# A helical minibinder against ribosomal RNA small subunit methyltransferase G

The starting design is a 78-residue helical minibinder, modelled against a helical patch on ribosomal RNA small subunit methyltransferase G from Betaproteobacteria. The structures here are computed, and the effect of each substitution is inferred from how a prediction model rates the interface, with nothing measured.

Target sequence: MNVRAVQRRRGGAPAARTTPRDEATPQALQAQAPQLAAGIAALGLALDAERQQALIDFLLLLAKWNRTYNLTALSAAEEMLTHHLLDALAVLPHLGVARRIIDVGSGAGVPAIPIAIARPDVQVVSVDTVDKKIAFQRQARIELKLHNLELQCARVETLRLAGADIVIARAFAELAEFVSVAGHLAAPGGALLAMKGTYPQQEIEALPPGWRLERSLRLSVPGLNAERHLIWLRKN

Starting binder: MSEIDYEKYIERFIEKFREEGNEELAEELEEAAEKYKGLPEDELMIALMSVFMDNEELLEEFFEEVPEVKEKWEKLLE

Predicted structure:
Amino acid sequence: MNVRAVQRRRGGAPAARTTPRDEATPQALQAQAPQLAAGIAALGLALDAERQQALIDFLLLLAKWNRTYNLTALSAAEEMLTHHLLDALAVLPHLGVARRIIDVGSGAGVPAIPIAIARPDVQVVSVDTVDKKIAFQRQARIELKLHNLELQCARVETLRLAGADIVIARAFAELAEFVSVAGHLAAPGGALLAMKGTYPQQEIEALPPGWRLERSLRLSVPGLNAERHLIWLRKN
Amino acid sequence: MSEIDYEKYIERFIEKFREEGNEELAEELEEAAEKYKGLPEDELMIALMSVFMDNEELLEEFFEEVPEVKEKWEKLLE
């Protein structure tokens, strides 16, 4: 559809905005910095000011893209802090000695990008099939100087990559499907790590032969009043 | 296969923004061009489009000025 724009309109036409107070404006996101710092401390993490600002900068860029391209359903600054940063950062204490992580179905880069920011010593591969989400992550990689982040726009089951110590997924699939399509991405001795809300008892019981639950952990995510669980799966 | 002369259009739009008194957009475009200088075409295009993507009228104006970029941008985001 071609639209002829004869006149230039500045985005400042509505001088007095009446948008909801929870909109993820640049000011609202930057104002989350104290809550981010408090959440990082509550998780027992030590991230310096530059990494903390990089996490905020990630949300700033995401919100900018989201206004036009709908990368995430979340539009409130507080929800982006809890669901895109703190939820992802809560995984960090439990990654062990992993040096290579693959995030499958990464979407807008969660948890891949928060991990890459917080752990520059870990190689992170972010995988998603959606072109616009990977394009966003390409800009984030450059803006945030994430030399440890590799991006793949592909279907997970078709990827042939060096095996990872952890293959992580958030909101990707039920556990049986997760191991079926992504299990080949784990190195020998590696694990698949699912980020779940409620404890997935039925999904665990439905695991295919050859895969087992190694452990589960209930997480406490600062500012998030909802259940979160980490589920480790290993090949027998 | 057509090559887009991004430097030409970057300079033109910077001049346009400054003539219109929009120093903020001019500086934003200038920063993007410098930061992404020498990177692959797709990454430069992403950075430049990021300057325009918040403003539908600017985006349409850019697409009318550089119609080749519209096709490439839409293809990149499919």

The binder's third helix lies across the patch, with I46 against the target's W65, A135, R138 and Q139, and S50 hydrogen bonding to K64 and Q139. The binder's M53, W73 and L77 gather around the target's aromatic pair, W65 and Y69, while its Y36 and L39 cover I142. Salt bridges tie binder acids to the target's K64, R67, R138 and R141. Each trial is made on the working design, the best so far, and compared with it. Substitutions always refer to the binder.

## Helix 3 and the loop that follows it

What happens with A47->I, in helix 3?

This substitution is predicted to boost binding. The alanine only grazes the target's Q139, whereas isoleucine rests against Q139, I142 and E143. The binder's L77 also gains contact with the target's W65, although its K35 and Y36 lose their polar links to E143. The likely explanation is that a larger, branched hydrocarbon fills spare room beside I142, which is worth more than those links. I47 enters the working design.

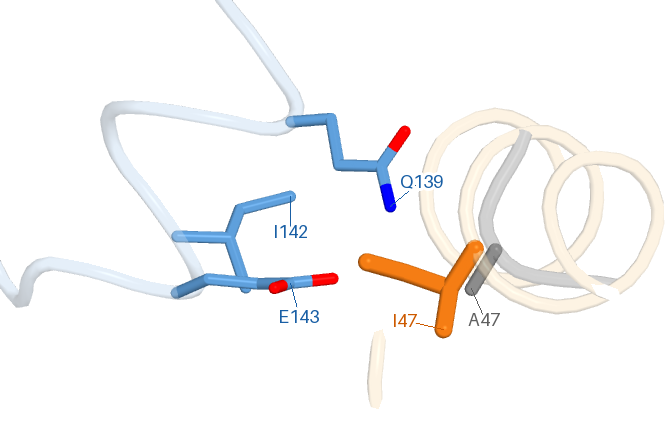
A47->I beside Q139, I142 and E143, with the old side chain in gray, the new one in orange and target residues in blue. Here and below, any dashes link polar atoms that lie close in one sampled model; a bond that most other predictions lack is treated as absent in the text.

How do I46->L and S50->A in helix 3 fare together with E57->G in helix 4?

The variant is far less likely to bind, by the model. Leucine keeps the isoleucine's contacts with the target's W65 and R138 but loses A135 and Q139. Alanine has no hydroxyl, and the serine's hydrogen bonds to K64 and Q139 give way to slight contact. Position 57 has no steady hold on the target either way, though glycine can loosen a helix. A new salt bridge from the binder's D54 to K64 does not compensate. Any of the three could be responsible, and none is kept.

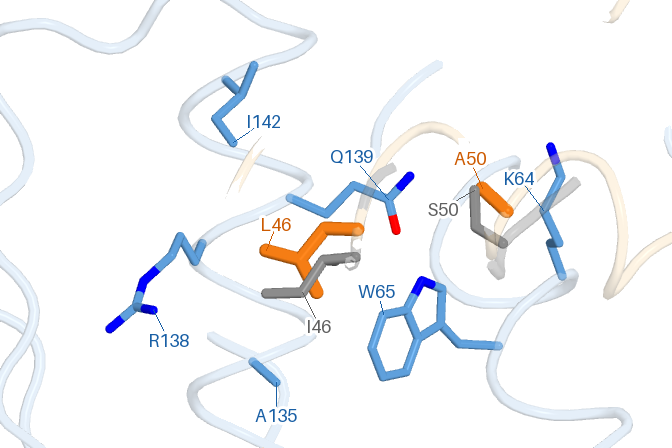
I46->L and S50->A with the target's K64, W65, A135, R138, Q139 and I142.

What about I47->L, combined with D54->T in the loop and L77->D in helix 5?

Affinity is expected to fall steeply. The model finds no reliable placement for this binder, so only the old contacts can be described: I47 on the target's Q139, I142 and E143, D54 paired with R67, and L77 on W65, Y69 and K132. Putting a charged aspartate beside aromatic rings is a plausible cause, but it is not tested alone. The working design stays as it is.

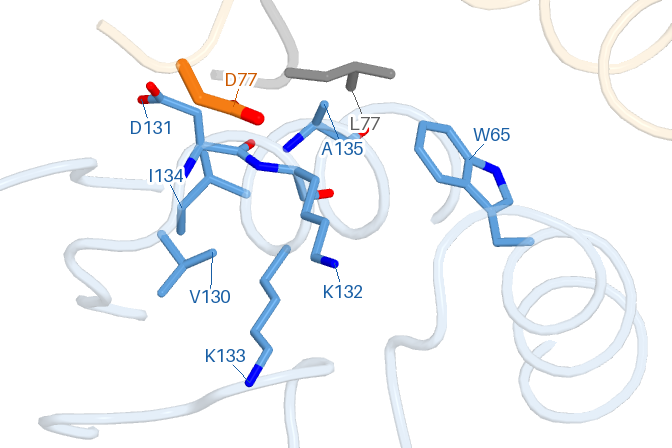
L77->D, with the variant laid onto the earlier design's pose, near the target's W65 and V130 through A135.

What does N55->L do in the loop after helix 3?

It is predicted to weaken binding sharply and is set aside. Neither side chain makes steady contact with the target. Elsewhere, the binder's S50 gains a hydrogen bond to K64 and its L76 settles against A135, so the contacts do not explain the loss. Asparagine often supports turns between helices, and leucine may disturb that role.

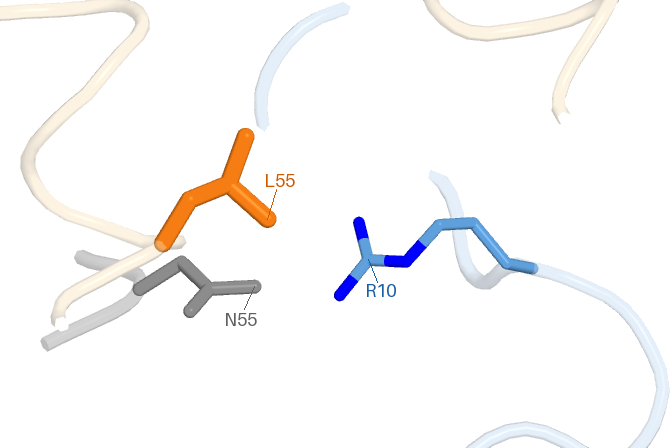
N55->L near the target's R10, with the old binder laid onto the new pose.

How does the model judge I46->R with M53->Q in the loop and E78->N at the C-terminus?

The trio underperforms badly in silico and is discarded. No dependable pose emerges. In the working design, I46 lies against the target's W65, A135, R138 and Q139, and M53 covers K64, W65 and Y69, while E78 only brushes D131. Two nonpolar contacts thus become charged or polar, and the new arginine would sit near the target's own R138. These are reasonable suspects, though their shares cannot be separated.

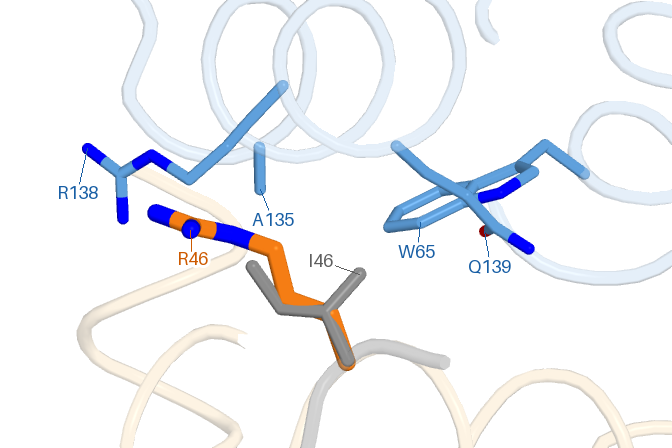
I46->R, with the variant laid onto the earlier design's pose, among the target's W65, A135, R138 and Q139.

What follows from changing three acids with E43->L, D54->E and E78->K?

Predicted binding is greatly diminished. In helix 3, leucine still lies on the target's R138 and I142 but cannot form the glutamate's salt bridge to R141. The longer acid at 54 loses the aspartate's packing on K64 and R67 and its salt bridge, hardly reaching R67. Position 78 just skims D131 before and after. Weaker charge pairing with this basic surface may be the cause, but no single substitution is isolated, and all three are dropped.

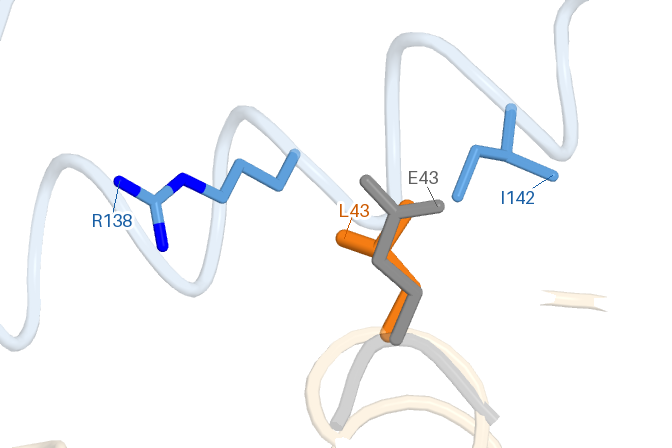
E43->L beside the target's R138 and I142, with the old binder laid onto the new pose.

## Helix 5 and the loop, around the aromatic pair

What is the effect of L77->K alone, near the end of helix 5?

It is expected to reduce affinity severely, and the working design keeps its leucine. That residue nestles against the target's W65, Y69 and K132, whereas the lysine variant has no trustworthy pose. Lysine brings a positive charge to a largely nonpolar spot next to K132. Taken with the earlier variant containing aspartate, this suggests that charge of either sign suits the position poorly.

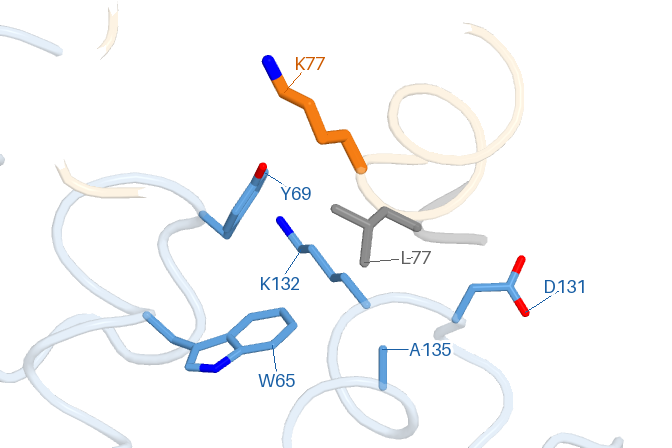
L77->K, with the variant laid onto the earlier design's pose, near the target's W65, Y69, D131, K132 and A135.

And what of its neighbor, with L76->H?

By the model, this binder is much less likely to bind, and it is not retained. L76 makes only glancing contact with the target's D131, A135 and R138, yet with histidine the model cannot place the binder with confidence. Such light contacts hardly account for the result. A polar ring may fit poorly here, or the leucine may help position helix 5.

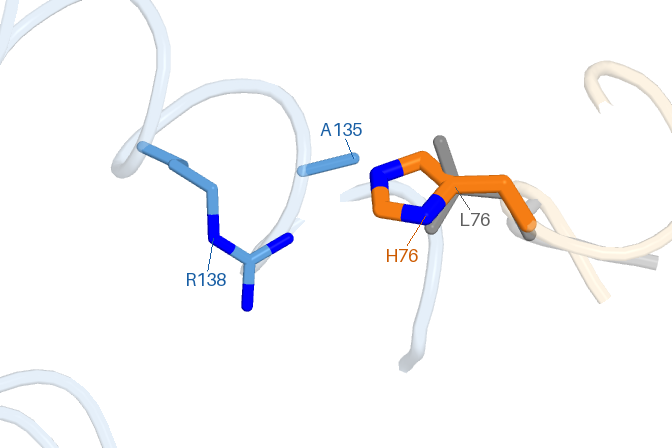
L76->H next to the target's A135 and R138.

What does D54->S do in the loop?

Predicted binding is essentially unchanged, so the working design retains D54. The aspartate leans on the target's K64 and R67 and forms a salt bridge with R67, while serine scarcely reaches either. The binder's E43 also stops packing against R138. The R67 salt bridge therefore appears dispensable, and its loss alone probably does not explain the earlier combinations that altered position 54.

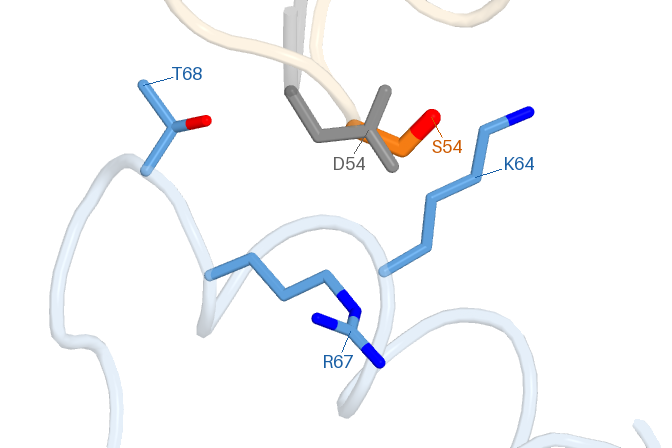
D54->S near the target's K64, R67 and T68.

How does L77->M compare?

Methionine outperforms leucine in silico and is carried forward. It touches the same target residues, W65, Y69 and K132, but the surroundings change. The binder's L76 now rests on D131 and makes a backbone-to-backbone hydrogen bond with K132, and its E43 gains a salt bridge to R138. Methionine is flexible and, unlike lysine or aspartate, uncharged, so it may preserve the aromatic packing while letting the helix end settle closer.

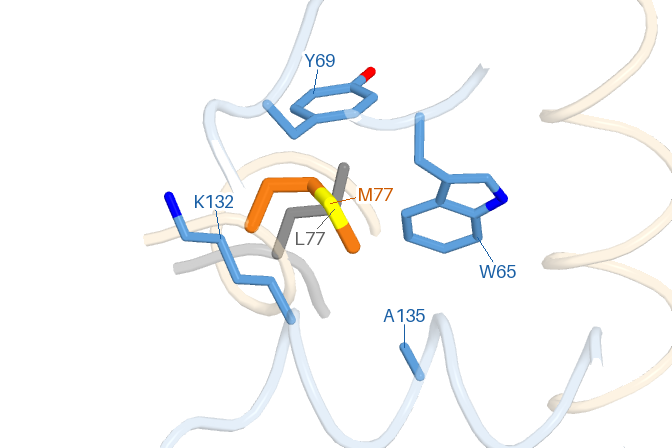
L77->M with the target's W65, Y69, K132 and A135, the old binder laid onto the new pose.

What happens when the loop receives M53->W?

This substitution is predicted to diminish binding, and M53 stays. Tryptophan covers the target's K64, W65 and Y69 as methionine does, but the backbone hydrogen bond to T68 disappears. K64 also loses its salt bridge with the binder's E28 and its packing with D54. In this sequence context, the bulky ring seems to unsettle nearby contacts without reaching any new partner.

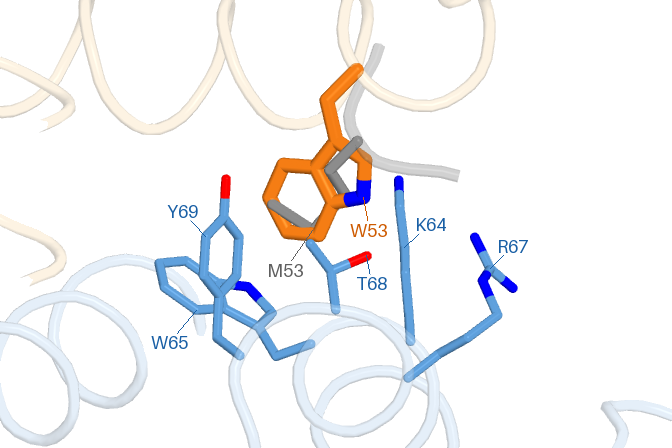
M53->W among the target's K64, W65, R67, T68 and Y69.

## Helix 3, its flanking loops and neighboring helices

How do L39->D, I46->Q and D54->V fare together?

They are expected to reduce affinity drastically, and none is adopted. The model gives no credible pose. Beforehand, L39, in the loop preceding helix 3, covers the target's I142, I46 sits against W65, A135, R138 and Q139, and D54 pairs with R67. Since serine is tolerated at 54, the loss of nonpolar side chains at 39 and 46 is the likelier cause, though valine could bring its own problems.

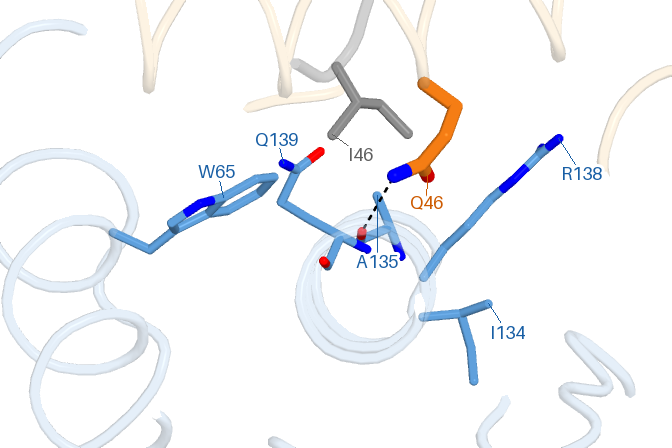
I46->Q with the target's W65, I134, A135, R138 and Q139.

What does N55->L do now that M77 is present?

It underperforms by a wide margin in silico, leaving the working design unchanged. The asparagine has no steady target partner, but leucine touches the target's V6 in a shifted pose. The binder's S50 and D54 gain contacts with K64, and S50 packs on Q139. Meanwhile E28 loses K64, I47 loses Q139, and M53 loses its hydrogen bond to T68. An altered loop may be pulling the interface out of alignment.

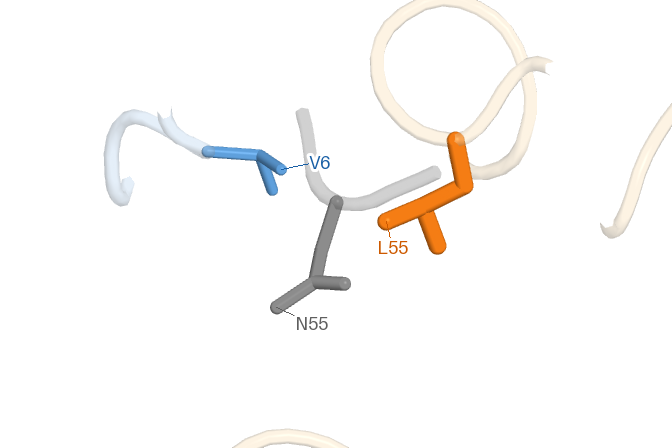
N55->L beside the target's V6.

What does I46->Q do by itself?

A large weakening of binding is predicted, so I46 remains. Glutamine still lies against the target's A135 and R138, and it hydrogen bonds to R138, Q139 and the backbone of A135. However, it gives up the isoleucine's contact with W65. The binder's E28 and E43 also lose their salt bridges to K64 and R138, and I47 loses Q139. New hydrogen bonds apparently cannot replace a snug nonpolar fit. Shape may matter too, since the variant with leucine here also fared poorly.

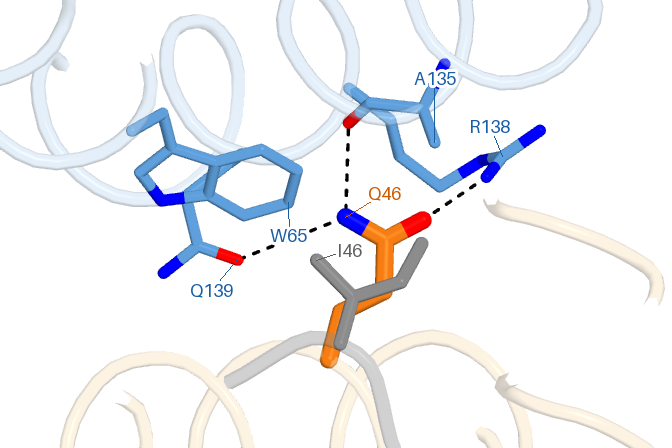
I46->Q among the target's W65, A135, R138 and Q139.

What comes of M53->W together with I14->V in helix 1 and L58->F in helix 4?

The combination is expected to enhance affinity, and it becomes the working design. W53 keeps the methionine's contacts with the target's K64, W65 and Y69, now also packs on T68, and hydrogen bonds to it. The binder's I46 loses R138, and D54 lets go of K64 and R67. Positions 14 and 58 make no steady target contact before or after. Because tryptophan alone was unfavorable, one or both companions probably adjust the binder's own packing to accommodate it, but their roles are not separated.

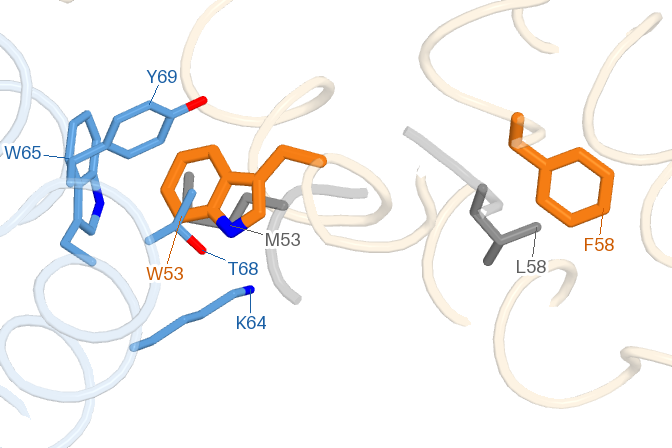
M53->W and L58->F with the target's K64, W65, T68 and Y69.

How does N55->L fare alongside V14, W53 and F58?

The model makes this variant far less likely to bind, and N55 is kept. Neither asparagine nor leucine holds steady contact with the target, so contacts offer no explanation. The same large penalty in three backgrounds points toward a role in shaping the binder's loop.

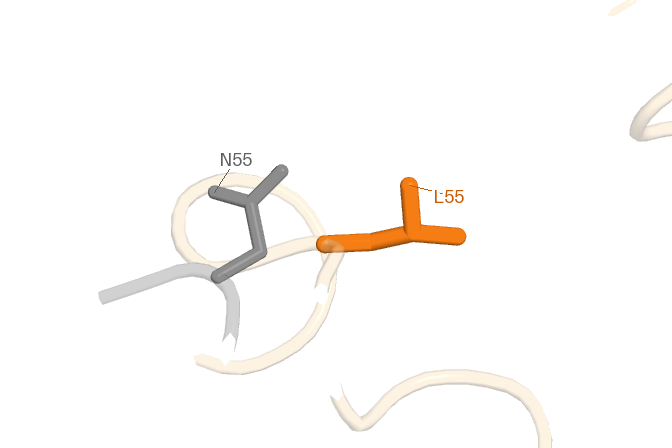
N55->L, with no target residue close enough to be drawn.

## The interface as a whole

The best design carries I14->V, A47->I, M53->W, L58->F and L77->M. It far outperforms the starting design in silico, and its interface is predicted with confidence.

Final binder: MSEIDYEKYIERFVEKFREEGNEELAEELEEAAEKYKGLPEDELMIILMSVFWDNEEFLEEFFEEVPEVKEKWEKLME

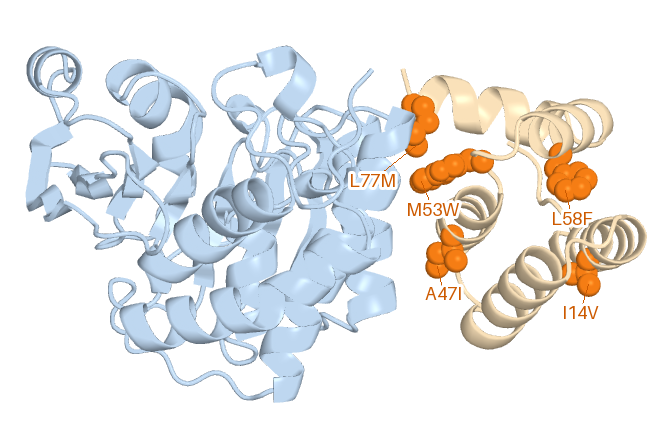
The whole final complex, with the target in pale blue, the binder in pale orange and side chains that differ from the start as orange spheres.

The predictions favor a binder that covers the target's W65, Y69 and I142 with well-fitted nonpolar side chains. On helix 3, that means isoleucine at 46 against W65, A135 and Q139, and isoleucine at 47 against Q139 and I142, with Y36 and L39 also covering I142. On helix 5, they favor methionine at 77 against the aromatic pair, supported by W73 on Y69 and leucine at 76 by D131 and A135. Tryptophan at 53 is favored only in the company of V14 and F58.

The preferred design also retains polar links: S50 to the target's K64 and Q139, E43 to R138 and R141, and E28 to K64. None of these binder residues is tested alone, while the acid at 54 appears optional. The predictions argue against charge at 77, histidine at 76, glutamine at 46 even when it adds hydrogen bonds, and leucine in place of the loop's N55.